Side-chain requirements of a minibinder against a fungal ketoreductase domain-containing protein

The target is a ketoreductase (KR) domain-containing protein from Sordariomycetes.

Target sequence: MELFDCSPQKYASFPHWLRRQLFESPRPVSDVDLTGKVAIVTGANQGIGFEVADQLLTLKVSKLIIGARNEEKGKSAAKILEAKHKLTPGSIEVWKLDMLDYATITRFAERASQLNNLDIAVLNAGIFRKNMIISELTGHEEDIQTNYLSTVLLTLLLLPTLESKKRAANLPGRLTIVSSDMSGMTKFVEQDGDPLLATLDNRDAKWDAFERYGTSKLLGQLFLAELATHVSPSAVIINAANPGLCHGSGLSRDVEGEGIAYRAAMALYFGLLGRKPAVGAYVVMNAALKQGEKSHGQAIDGNKIRPMGPFVYSPKSAEVTRRLWKETMKELSFANVEVGGRV

Starting minibinder sequence: MSEEAKRMRVAFIELILKLFKEEVDESLEFVKTASKEESEAAFEKMERHYNIARNVILAVFGDFEELKDDKPKYLAENDRLFDDFKREYNEIVN

All structures and binding outcomes described here are computational predictions, and none has been measured experimentally.

The first design carries E26D in the binder's first helix, where Glu26 forms a salt bridge with the target's Arg19. The mutation is predicted to be helpful, and this design becomes the incumbent, the best so far and the basis for subsequent mutations. Asp26 keeps the bridge, while binder Glu22 gains a backbone hydrogen bond with the same arginine. The shorter acid may hold Arg19 in a better position for its other partners.

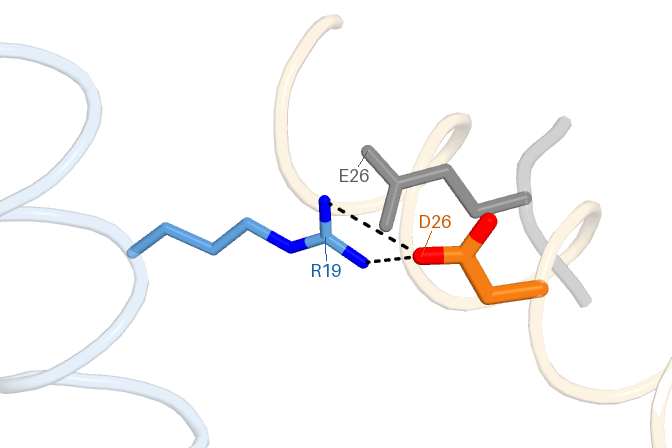
E26D beside target Arg19, with the old side chain in gray, the new one in orange and the target in blue. In every panel, a dashed line is a polar contact in that particular model; the text follows the consensus of the predictions, so the two can differ.

The next design combines L15I and L19I in the same helix. Leu15 lies against target Phe14, Pro15 and Leu18, and Leu19 against target Pro15, Leu18 and Arg19. Together the mutations are predicted to be very harmful, and the binder can no longer be placed reliably. Isoleucine is similarly hydrophobic but branches nearer the backbone, so shape probably matters at one or both positions.

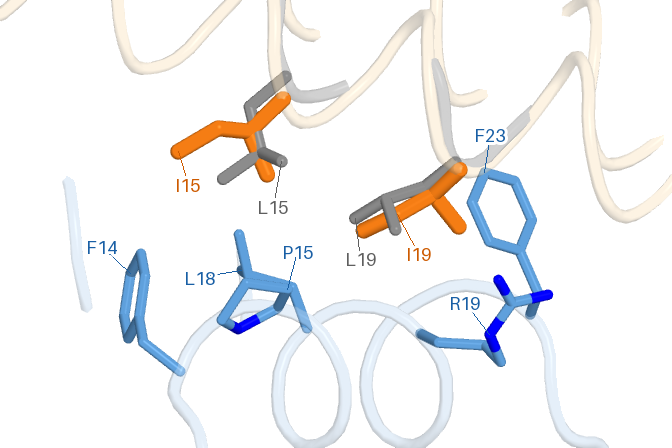
L15I and L19I with target Phe14, Pro15, Leu18, Arg19 and Phe23.

E22W replaces the binder glutamate that holds target Arg19 through a salt bridge and a backbone hydrogen bond. The predicted effect is severely harmful. Trp22 rests against target Lys10 and Arg19 but makes neither polar interaction, and its bulky ring may disturb the arrangement around the arginine.

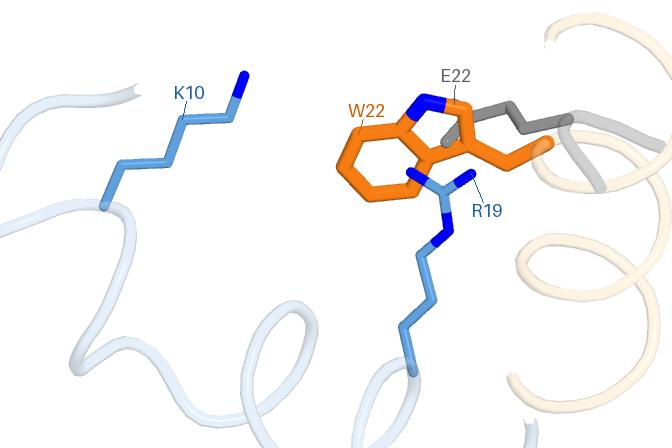
E22W with target Lys10 and Arg19.

In the binder's second helix, I52E changes a residue that packs against target Phe23. It is predicted to be highly harmful, leaving no dependable model of the complex. A likely cause is the cost of burying a carboxylate where a hydrocarbon side chain meets an aromatic ring.

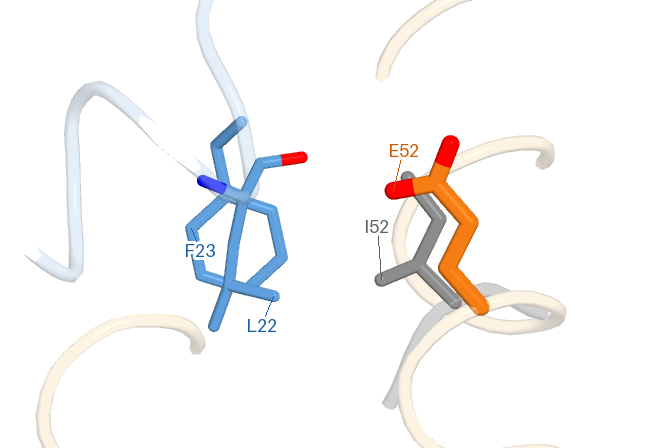
I52E near target Leu22 and Phe23, with the variant superimposed on the incumbent's pose.

H49F alters the nearby binder His49, which touches target Phe23 and hydrogen-bonds to its backbone. This mutation is also predicted to be very harmful, and the binder's placement becomes uncertain. Phenylalanine preserves a ring but lacks polar atoms, which may suit it poorly to a site beside the target's backbone.

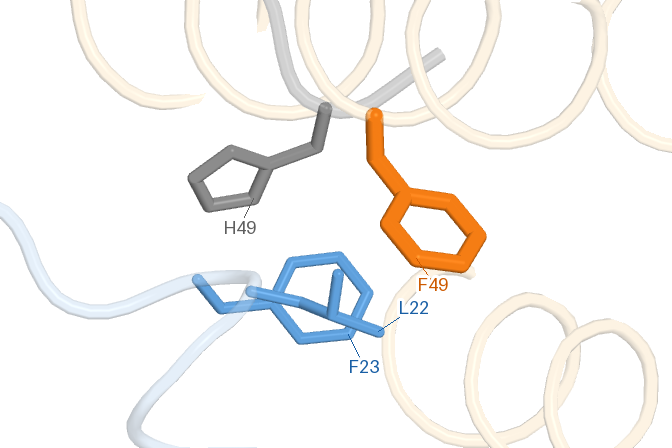
H49F with target Leu22 and Phe23.

H49M puts a flexible side chain in place of the same histidine, the partner of target Phe23. Again the prediction is strongly harmful, with no trustworthy bound arrangement. Since flexible and rigid hydrophobic residues fare alike, the position appears to prefer polarity.

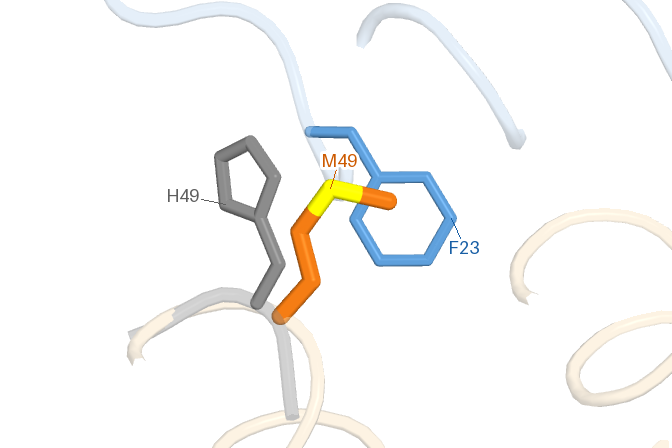
H49M beside target Phe23.

Back in the first helix, I16V shortens a binder residue that contacts target Leu18. The change is predicted to be helpful and joins E26D in the incumbent. Val16 packs against target Leu22 instead. The smaller side chain may let the helix settle more comfortably, although exchanging one leucine contact for another does not itself explain the gain.

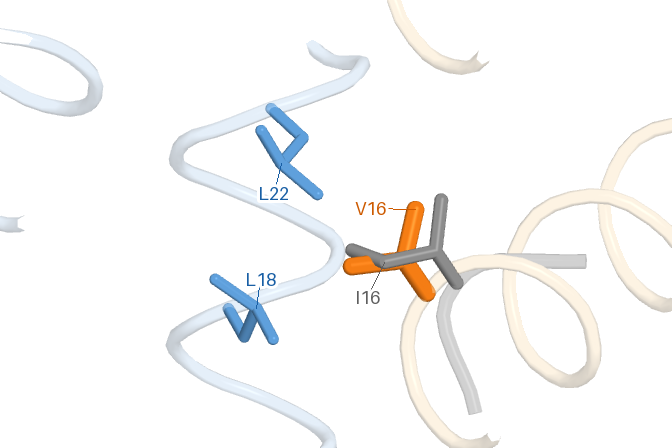
I16V with target Leu18 and Leu22.

D26G removes the binder aspartate that pairs with target Arg19, and it is predicted to be harmful. Gly26 has no persistent contact with the target, and binder Glu22 loses its backbone hydrogen bond with Arg19, although binder Leu19 now reaches target Phe23. The lost charge pair and glycine's weak helix propensity could both contribute.

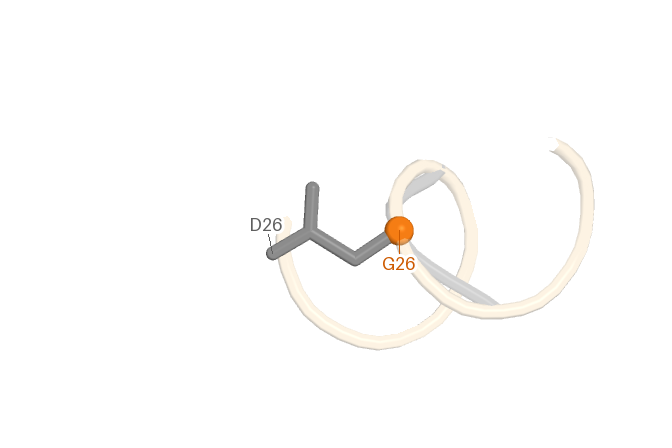
D26G with the old binder superimposed on the new pose and no target residue near enough to be drawn.

V60L enlarges a residue of the second helix that only grazes target Tyr269 and Leu272. The substitution is predicted to be harmless but brings no advantage, so it is not retained. Leu60 finds no lasting partner on the target, which suggests that extra bulk here adds little to the interface.

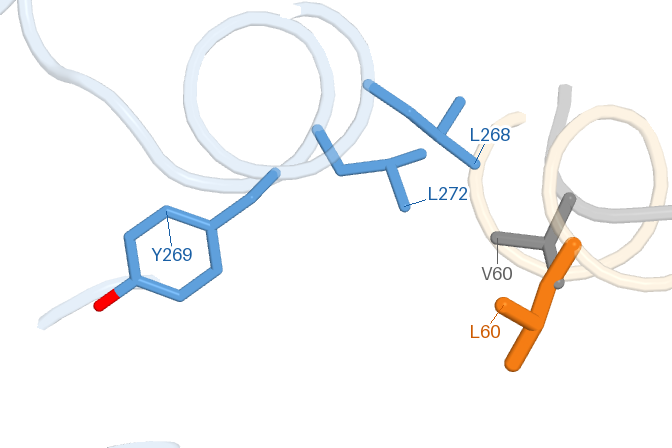
V60L with target Leu268, Tyr269 and Leu272.

Another design pairs L19N with Y89F. Binder Leu19 sits against target Pro15, Leu18 and Arg19, whereas Tyr89, in the third helix, has no consistent contact. The pair is predicted to be very harmful, and no reliable binding mode emerges. Placing a polar amide in a largely hydrophobic site is the likelier cause, but an effect of Y89F on the binder's fold cannot be excluded.

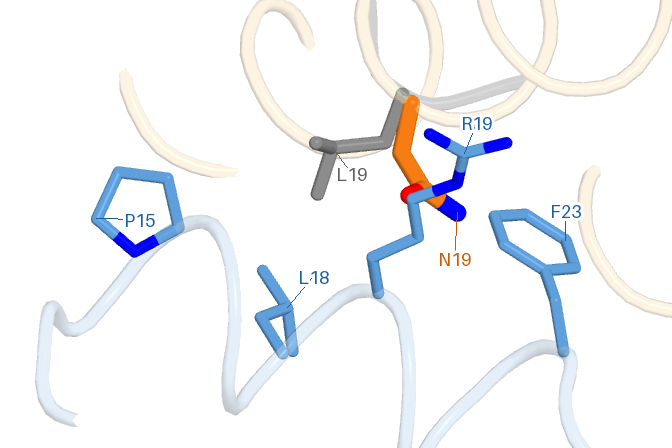
L19N near target Pro15, Leu18, Arg19 and Phe23, with the variant superimposed on the incumbent's pose.

L15Q and I52V are then introduced together. In the incumbent, Leu15 covers target Phe14, Pro15 and Leu18, and Ile52 meets target Leu22 and Phe23. This combination is predicted to be harmful. Val52 keeps the isoleucine's partners, while Gln15 loses Phe14 and merely brushes Pro15 and Leu18. The contacts point to weaker hydrophobic packing at binder position 15, though neither mutation is tested alone.

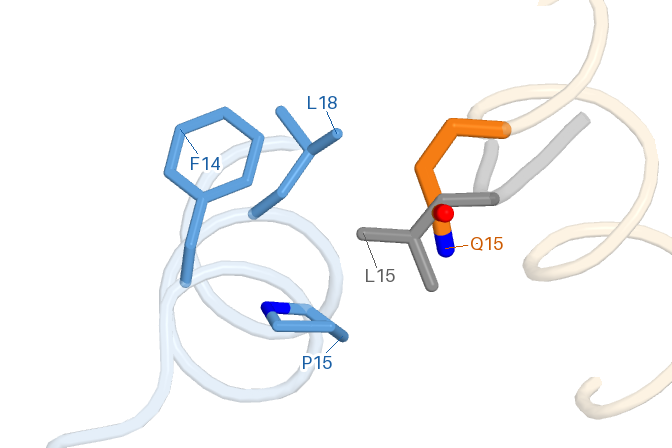
L15Q with target Phe14, Pro15 and Leu18.

A5L and R9N lie near the start of the binder's first helix, where Ala5 makes no sustained contact and Arg9 only skims target Leu268 and Tyr269. Jointly they are predicted to be helpful, and both pass into the incumbent. Leu5 packs against target Ala261 and Ala265, and Asn9 hydrogen-bonds to Tyr269. The small alanines plausibly leave room for a leucine, while a short amide suits the tyrosine's hydroxyl. Either mutation, or both, may account for the gain.

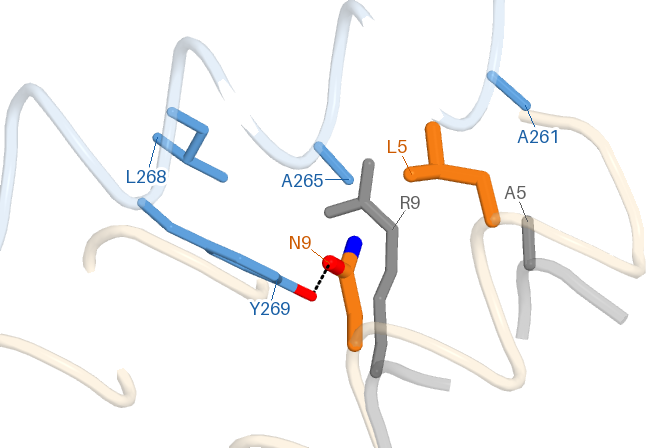
A5L and R9N with target Ala261, Ala265, Leu268 and Tyr269.

The following design carries F12V and E22D. Binder Phe12 spans target Leu18, Tyr269 and Leu273, and binder Glu22 has its salt bridge and backbone hydrogen bond with target Arg19. Shortening both side chains is predicted to be harmful. Val12 reaches only Tyr269 and Asp22 keeps only the hydrogen bond, while binder Ile52 picks up target Leu22. Reduced reach is a reasonable explanation at either site, but their effects cannot be separated.

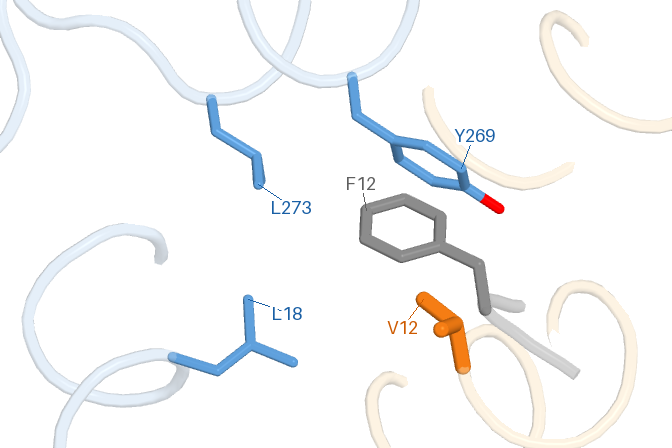
F12V with target Leu18, Tyr269 and Leu273.

H49F is now made in the updated incumbent, whose His49 still packs against target Phe23 and bonds to its backbone. As before, it is predicted to be very harmful. This time Phe49 is modelled against Phe23, without the hydrogen bond. Binder Glu22 also loses its backbone bond with target Arg19, while binder Glu4 gains contact with target Ala261. Nonpolar packing alone seems insufficient at position 49.

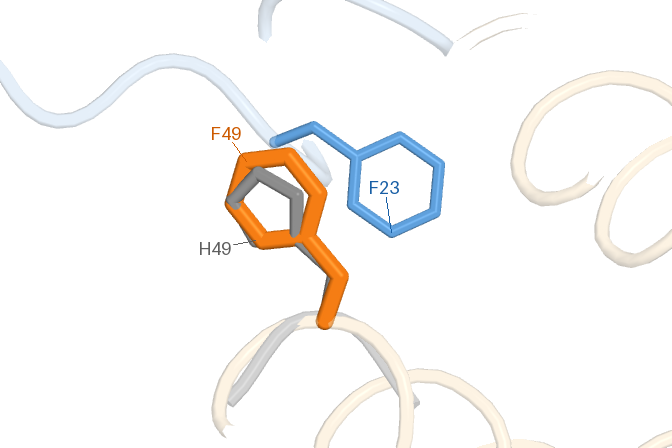
H49F beside target Phe23.

L19N is next combined with F20M. Binder Leu19 contacts target Pro15, Leu18 and Arg19, and its neighbour Phe20 leans on target Phe23. A strongly harmful effect is predicted. Asn19 hydrogen-bonds to the backbone of Pro15 and touches Arg19 and Phe23 but loses Leu18, while Met20 stays on Phe23. Every design that replaces Leu19 fares badly, suggesting that its shape and hydrophobicity matter, although each also carries a second mutation.

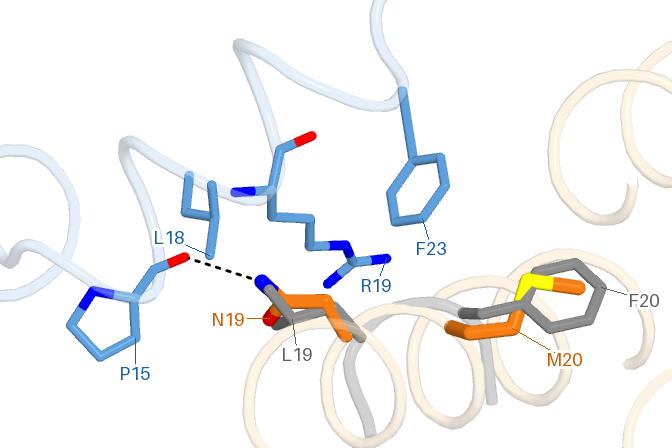
L19N and F20M with target Pro15, Leu18, Arg19 and Phe23.

E22M and H49N together replace the binder glutamate that bridges to target Arg19 and the histidine that bonds to the backbone of target Phe23. The pair is predicted to be harmless, performing about as well as the incumbent, which stays in place. Met22 gives up the salt bridge but packs along Arg19 and keeps the backbone hydrogen bond, and Asn49 touches Phe23 without bonding to it. Binder Leu19 loses contact with target Pro15, and binder Glu23 no longer packs against Arg19. These contacts do not readily explain the tolerance. A compact polar residue may suffice at 49 and a long, slender one at 22, or one mutation may offset the other.

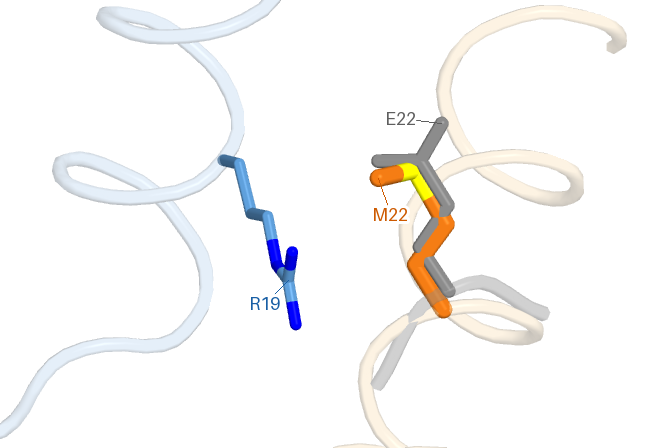
E22M beside target Arg19.

The best design overall therefore carries A5L, R9N, I16V and E26D. It is predicted to bind far better than the starting design, and its interface is modelled with confidence.

Final minibinder sequence: MSEELKRMNVAFIELVLKLFKEEVDDSLEFVKTASKEESEAAFEKMERHYNIARNVILAVFGDFEELKDDKPKYLAENDRLFDDFKREYNEIVN

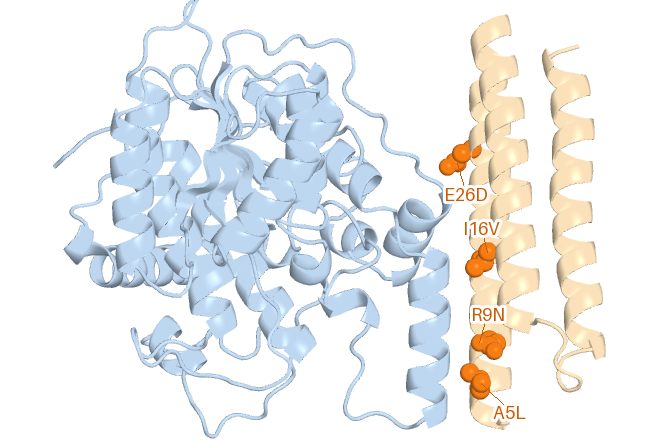
The whole final complex, with the target in pale blue, the binder in pale orange and the side chains changed by A5L, R9N, I16V and E26D as orange spheres.

Against this target, the predictions favor a binder that covers two helical stretches, Phe14 to Phe23 and Ala261 to Leu273, with well-fitted hydrophobic side chains. On the binder, a large aromatic residue at 12 links the two. Leucines at 15 and 19, a smaller valine at 16, Phe20 and Ile52 cover the first stretch. Leu5, Met8, Ala59 and Val60 meet the second, where Asn9 adds a hydrogen bond to target Tyr269.

The favored polar features are acids at binder positions 22, 23 and 26 around target Arg19, with aspartate preferred at 26, and a compact polar residue such as histidine at 49, beside target Phe23. Methionine at 22 and asparagine at 49 are tolerated as a pair. The predictions disfavor tryptophan at 22, glycine at 26, phenylalanine or methionine at 49 and an acid at 52. On the less direct evidence of paired mutations, they also argue against shrinking Phe12 and against polar or beta-branched replacements for the binder's leucines at 15 and 19.